User: What is the target?

Model: It is a protein containing a CdiI immunity protein domain, and the sequence may cover just one domain.

User: Where is the site? Here are the sequences.

Target: MTNKEIETLDLFIYRTSMWINPIDKNTITSFIHGFEAGTDKKSFTSLLKDYLESEHNINGSNQGWPNQVLLYAQKNELSWSNAFLELGITIISKLKTVANNELS

Starting nanobody: QVQLQESGGGLVQPGGSLRLSCAASGSNIRILEMGWYRQVPGKERELVATIRRDGTTLFADSARGRFTISRGNAKNTVYLQMNNLKPEDTAVYYCWSLWLSRSFYSTWGQGTQVTVSS

Co-folded model of the target and the binder:
Amino acid sequence: MTNKEIETLDLFIYRTSMWINPIDKNTITSFIHGFEAGTDKKSFTSLLKDYLESEHNINGSNQGWPNQVLLYAQKNELSWSNAFLELGITIISKLKTVANNELS
Amino acid sequence: QVQLQESGGGLVQPGGSLRLSCAASGSNIRILEMGWYRQVPGKERELVATIRRDGTTLFADSARGRFTISRGNAKNTVYLQMNNLKPEDTAVYYCWSLWLSRSFYSTWGQGTQVTVSS
């Protein structure tokens, strides 16, 4: 992902209500899918899936990353949107770390 | 492994202030982000604030303008300054950290109680 794409997703995570209404699973999922349709790679959702598999033993399925977030939410007694927020904060930090360290 | 040690919670009157501290410890680790979530009994935990290695901060709307977050000179310590506290801020406050060793990991503290009551 480019630095501009990372910063756009970062702002989405920080201020979700500026971008979508209502804030829920369907609107967030639609935003992310629309955003990644315009990028060369699906880096955000790929890292999210890998993180949930390796760190939380929440494996991917045909239902995709929104179902993995649902399972994380259920495991942690969170709403889907708050689970996504927690995970989104983590994935943005990973993306920034990779962009800054791996390309130097 | 990262261990988080929280301190600074307690009882305070409405309008008062508290400063929470969290120190991260571990060998061969790099702290990427630290912050605070809070949880009222019977409710889901919610974001309060985080700070990244580059100094970028994130605040929940309920904290914006009243709370500040900073890192100590040791870079493995984070502080949450909470001003103009309200009864609605009563919760257990959990330190959270994202860190890197061979992979990316996250760790939660055990929590510190903040009680705002007259």
């Amino acid at each position: 992902m480019t630095n501009k794409e990372i910063e756009t997703l970062d702002l989405f995570i920080y201020r979700t209500s500026m971008w979508i209404n209502p804030i829920d699973k369907n609107t967030i999922t639609s935003f992310i899918h629309g955003f990644e349709a315009g990028t060369d790679k699906k880096s955000f959702t790929s890292l999210l899936k890998d993180y949930l598999e390796s760190e939380h033993n929440i494996n991917g399925s045909n239902q995709g990353w929104p179902n993995q977030v649902l399972l994380y939410a259920q495991k942690n007694e969170l709403s889907w949107s708050n689970a996504f927020l927690e995970l989104g904060i983590t994935i943005i930090s990973k993306l920034k770390t990779v962009a800054n360290n791996e390309l130097s | 492994q990262v261990q988080l040690q929280e301190s600074g919670g307690g009882l305070v009157q409405p309008g008062g202030s508290l400063r929470l501290s969290c120190a991260a410890s571990g060998s061969n680790i790099r702290i990427l982000e630290m912050g605070w979530y809070r949880q009222v009994p019977g409710k889901e935990r919610e974001l309060v604030a985080t700070i990244r290695r580059d100094g970028t901060t994130l605040f929940a709307d309920s904290a914006r303008g009243r709370f500040t977050i900073s890192r100590g000179n040791a870079k493995n310590t984070v502080y949450l300054q909470m001003n103009n506290l309200k009864p609605e801020d009563t919760a257990v406050y959990y330190c959270w950290s994202l860190w890197l060793s061979r992979s990316f990991y996250s760790t939660w503290g055990q929590g510190t109680q903040v009680t705002v009551s007259s």

Model: The site is mostly helical. The target's Tyr14, Leu85 and Ile89 offer hydrophobic surface, with acidic Asp10, Glu55 and Glu86 nearby. Numbering is sequential along each chain, not by an antibody scheme. Every structure and binding outcome here is a computational prediction, not a measurement.

User: Round one makes the binder mutations R52W, W96T and L98N. What happens?

Model: The predicted effect is strongly negative. In CDR2, Arg52 forms a salt bridge with target Asp10, which tryptophan cannot do. In CDR3, Trp96 and Leu98 cover target Ile89 and Thr90. The variant has no reliable pose, so the blame cannot be divided.

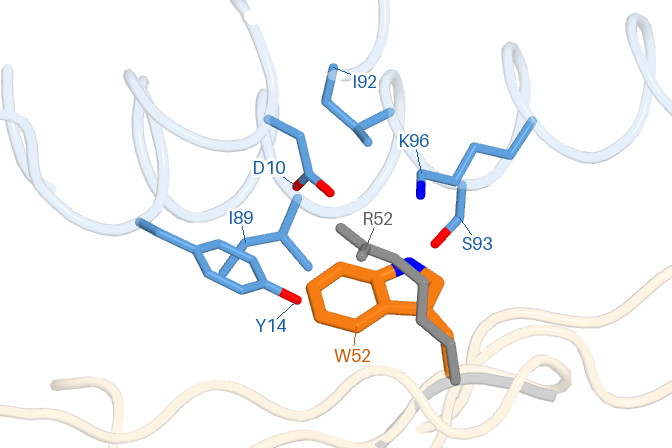
R52W near target Asp10 and Tyr14, with the old side chain gray, the new one orange and target residues blue. The close-ups each come from a single predicted structure, whose polar contacts are dashed; only those that persist from model to model count as bonds in the text.

User: What about L32V with L58V?

Model: Their predicted effect is very negative, and no convincing complex emerges. Leu32 in CDR1 only grazes target Thr97, whereas Leu58 in CDR2 rests against target Tyr14 and Ile89. Valine may be too short to reach them.

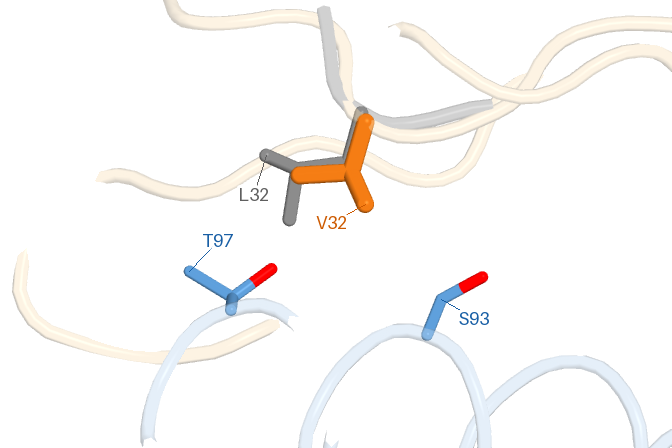
L32V beside target Ser93 and Thr97.

User: And R52H, L58F and L98H?

Model: Again, a large negative effect is predicted, with the pose left uncertain. Histidine probably cannot replace Arg52's long, charged reach to target Asp10, but two leucines at the interface change along with it.

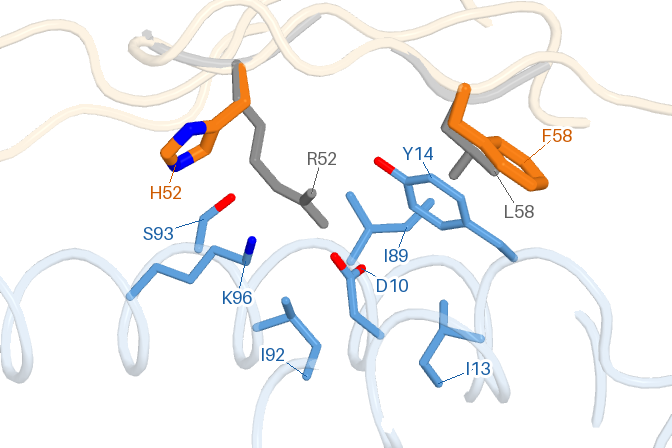
R52H and L58F near target Asp10, Tyr14 and Ile89.

User: Round four has I29V, E33N and S106H.

Model: The predicted effect is positive, making this the best design so far. In CDR1, Glu33's hydrogen bond to target Ser93 gives way to Asn33 bonding with target Tyr14 and lying against Ile89. In CDR3, Ser106 only brushes target Tyr51, but His106 contacts and hydrogen-bonds to target Tyr72. Position 29 has no lasting contact either way. The pose also shifts, so no single mutation earns the credit.

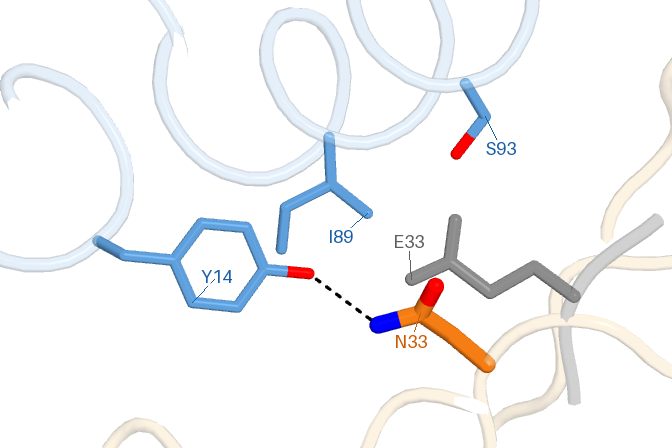
E33N among target Tyr14, Ile89 and Ser93.

User: How do L58Y, S103N and F104D fare on that design?

Model: Their predicted effect is sharply negative, with no dependable pose. Leu58 now sits against target Tyr14 and Leu85, and Ser103 hydrogen-bonds to target Glu55. Phe104 in CDR3 lies across target Ser93, Lys94 and Thr97, a surface that small, charged aspartate would probably cover poorly.

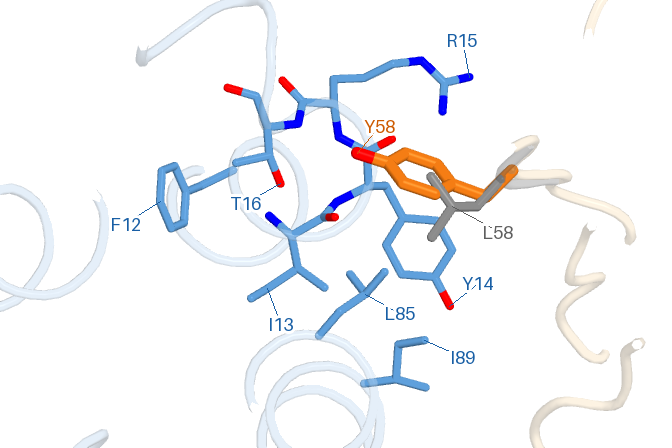
L58Y near target Tyr14, Arg15 and Leu85.

User: Next are L32F, L98Y and Y105W.

Model: The prediction is a large negative effect, without a settled pose. Leu32 and Tyr105 touch the target only lightly, while Leu98 nestles against target Ile89 and Thr90. A tyrosine might crowd that spot, though all three side chains grow.

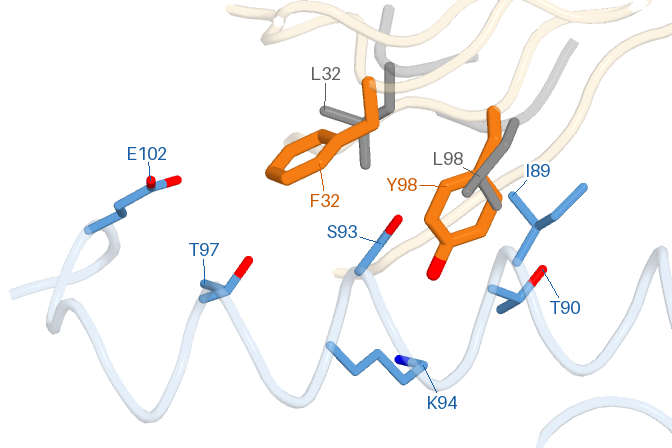
L98Y and L32F near target Ile89, Thr90 and Ser93.

User: What about L32F with Y105R?

Model: Here the predicted effect is positive, and both carry forward. Tyr105 only skims target Tyr51 and Glu55, whereas Arg105 forms a salt bridge with Glu55. Phe32 just brushes target Ser93 and Thr97. The charge pair is a plausible, unisolated cause. Since Phe32 is tolerated, the previous loss probably involves L98Y or Y105W.

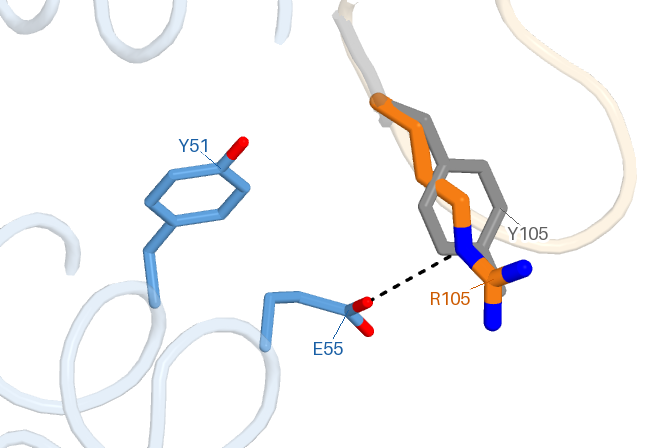
Y105R beside target Tyr51 and Glu55.

User: Round eight brings R52K, S103R and F104D.

Model: The predicted effect is heavily negative, and the binder cannot be placed reliably. Lysine keeps Arg52's charge but may fit target Asp10 less well. Ser103, which bonds to target Glu55, is replaced, and Phe104's ring is lost again. Any of these could matter.

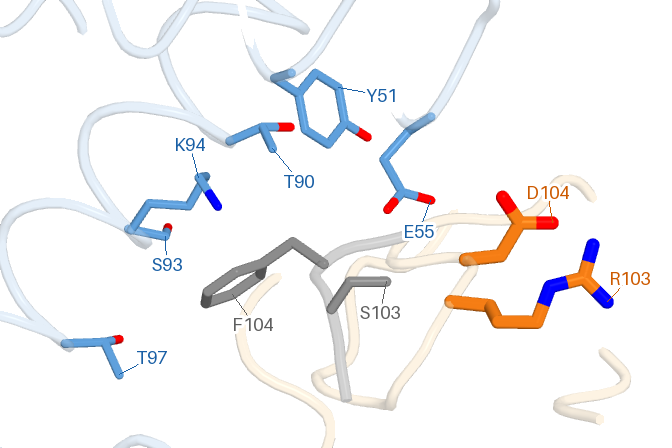
F104D and S103R near target Glu55, Ser93 and Lys94.

User: And W96R, L98H and H106M?

Model: A positive effect is predicted, and this becomes the best design so far. Trp96's hydrogen bond to target Glu86 becomes a salt bridge from Arg96, which also bonds to target Tyr72. His98 keeps Leu98's contact with target Ile89 and adds hydrogen bonds to the side chain and backbone of Glu86. Met106 extends His106's contact with target Tyr72 to Tyr51 and Glu86. The binder's Phe32 also settles onto target Ile89 and Thr90, while its Ser103 loses the bond to Glu55. Together, the mutations seem to suit an acid flanked by hydrophobic surface.

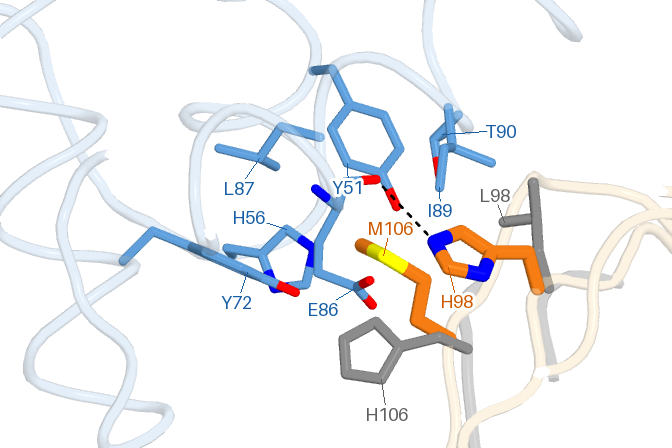
H106M and L98H around target Tyr51, Tyr72, Glu86 and Ile89.

User: What do L100V, S103Y and F104L do?

Model: They have a strongly negative predicted effect. Phe104 spans target Thr90, Ser93 and Lys94 and makes a backbone hydrogen bond to Tyr51. Leu104 touches Tyr51 and Thr90 but gives up the rest. Binder positions 100 and 103 have little or no contact before or after, so the missing ring is the likeliest cause.

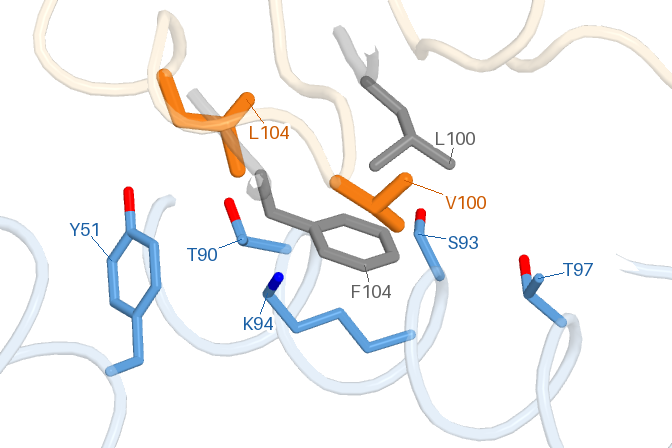
F104L and L100V with target Tyr51, Thr90 and Lys94.

User: Round eleven is F32W, L58R and R105K.

Model: The predicted effect is negative. Trp32 loses Phe32's contacts with target Ile89 and Thr90, lying against Ser93 and Glu102 instead. Arg58 still meets target Tyr14 and Leu85, and Lys105 keeps the salt bridge to target Glu55. That suggests the larger ring fits poorly, though it is not tested alone.

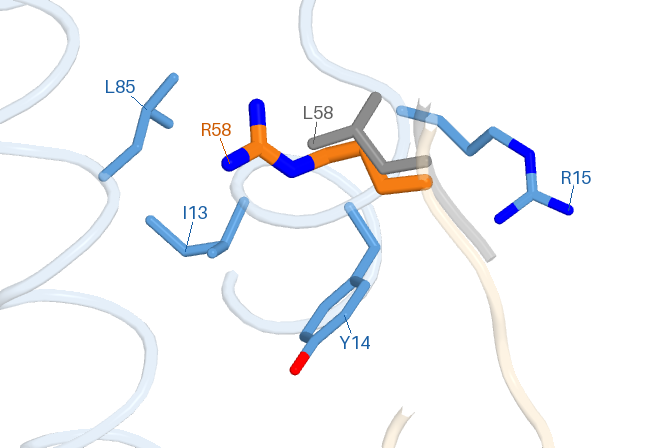
L58R near target Tyr14, Arg15 and Leu85.

User: How about R96N and R105V?

Model: The predicted effect is about neutral, so the best design so far stays. The salt bridges to target Glu86 and Glu55 both disappear. However, Asn96 still hydrogen-bonds to Glu86, Val105 grazes target Tyr51, and the binder's His98 gains a bond to target Thr90. Neither arginine appears indispensable.

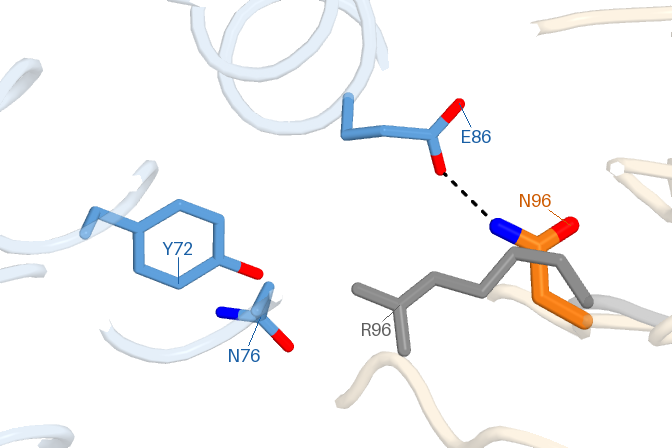
R96N beside target Tyr72, Asn76 and Glu86.

User: And F104L with R105N?

Model: This time the predicted effect is strongly negative. The pose shifts, Leu104 has no steady contact, and Asn105 trades the bridge to target Glu55 for a faint touch on target Lys75. The binder's Phe32 also leaves its patch. Because the previous round tolerates losing that bridge, suspicion falls mainly on F104L.

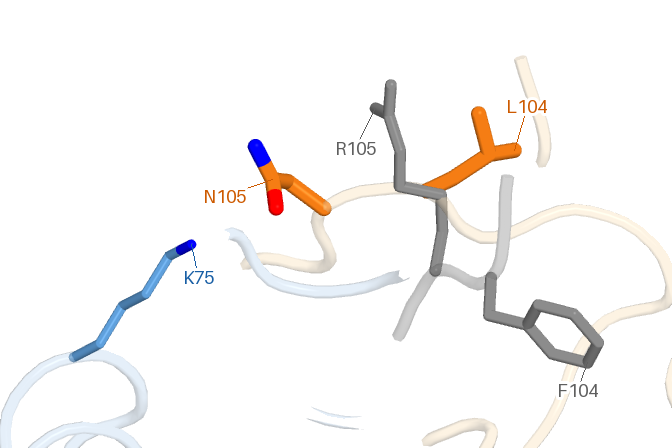
F104L and R105N, with target Lys75.

User: Round fourteen has R30N, R96P and F104Y.

Model: A large negative effect is predicted. Asn30 in CDR1 loses Arg30's slight contact with target Glu102. Pro96 cannot donate hydrogen bonds to target Glu86 or Tyr72, and it may distort CDR3. The pose moves, and Tyr104 retains only target Lys94 from Phe104's contacts.

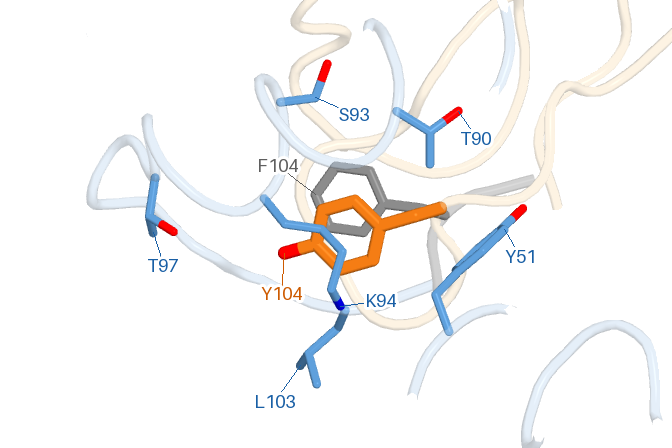
F104Y near target Thr90, Ser93 and Lys94.

User: What happens with N33E and H98L?

Model: The predicted effect of restoring these starting residues is negative. Glu33 bonds to target Ser93 in place of Asn33's contacts with Tyr14 and Ile89. Leu98 lies against target Glu86 and Ile89 but cannot make His98's side-chain hydrogen bonding. The binder's Phe32 loses its patch too, so these neighbors may work together.

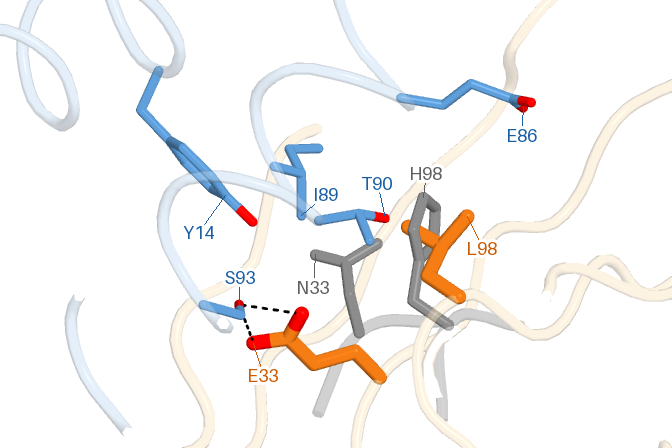
H98L and N33E near target Tyr14, Glu86 and Ser93.

User: And N33E and H98L together with M106T?

Model: Now the predicted effect is strongly negative. Glu33 and Leu98 behave as before, while Thr106 only skims target Tyr51, His56 and Tyr72. M106T is the sole difference from the previous round, suggesting that methionine's long reach to those tyrosines and Glu86 matters, at least in this background.

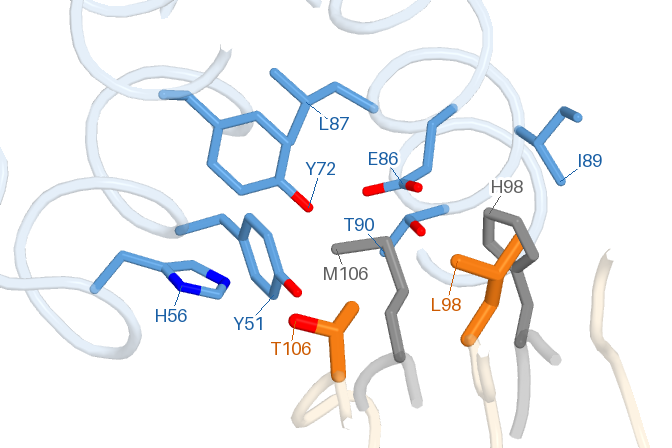
M106T and H98L near target Tyr51, Tyr72 and Glu86.

User: What about F32Y, R96W and H98L?

Model: These give a negative predicted effect. Tyr32 hydrogen-bonds to target Thr97 and Glu102, abandoning Phe32's place on Ile89 and Thr90. Trp96 only brushes target Glu86 and Ile89, and Leu98 rests on Ile89 and Thr90. Neither bonds to Glu86 as Arg96 and His98 do, which may contribute to the loss.

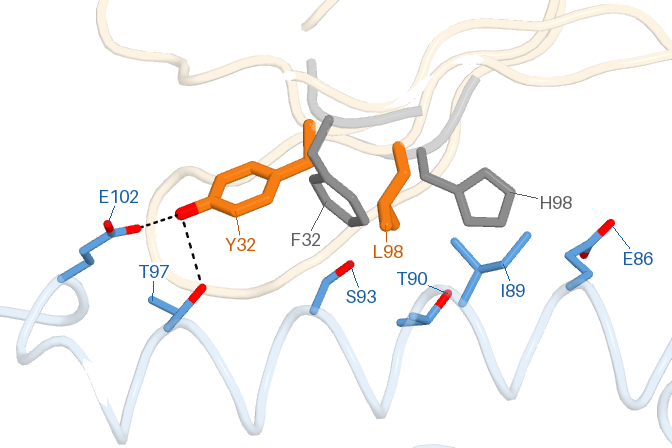
F32Y and H98L near target Glu86, Ile89, Thr97 and Glu102.

User: And L58E with R105K?

Model: The predicted effect is negative by a wide margin. Glu58 keeps target Tyr14 and gains a salt bridge to Arg15, but loses Leu85. The pose shifts, Lys105 misses target Glu55, and the binder's Phe32 loses its patch. Lysine holds that bridge in round eleven, so Glu58 may be pulling the binder out of place.

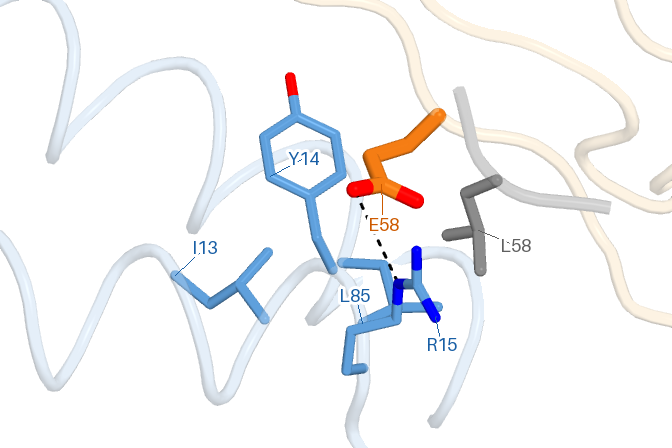
L58E near target Tyr14, Arg15 and Leu85.

User: Which design is best overall?

Model: The one from round nine, which carries I29V, L32F, E33N, W96R, L98H, Y105R and S106M. It is predicted to be far better than the start, with a confidently modelled interface.

Final nanobody: QVQLQESGGGLVQPGGSLRLSCAASGSNVRIFNMGWYRQVPGKERELVATIRRDGTTLFADSARGRFTISRGNAKNTVYLQMNNLKPEDTAVYYCRSHWLSRSFRMTWGQGTQVTVSS

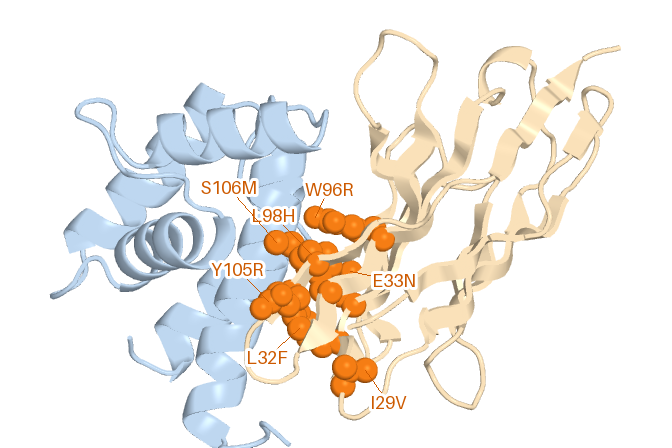
The final complex, with the target pale blue, the binder pale orange and side chains that differ from the start as orange spheres.

User: So what does this target want from a binder?

Model: The predictions favor hydrophobic cover along the helices, with hydrogen-bond donors facing the acids. In the binder, that means Phe104 over target Thr90, Ser93 and Lys94, Phe32 on target Ile89 and Thr90, and Leu58 against target Tyr14 and Leu85. A long side chain such as Met106 suits target Tyr51 and Tyr72.

For polar contacts, they favor binder Arg52 at target Asp10, Asn33 at target Tyr14, and His98 plus a donor at position 96 facing target Glu86. Arg105 pairs with target Glu55 but appears replaceable. Framework residues, including Tyr37, Glu44 and Trp108, support the interface around target Leu78.

The predictions disfavor replacing binder Arg52, Leu58 or Phe104, enlarging Phe32, shortening Met106 to threonine, or putting proline at 96. Because the mutations come in groups, most of these preferences are inferences.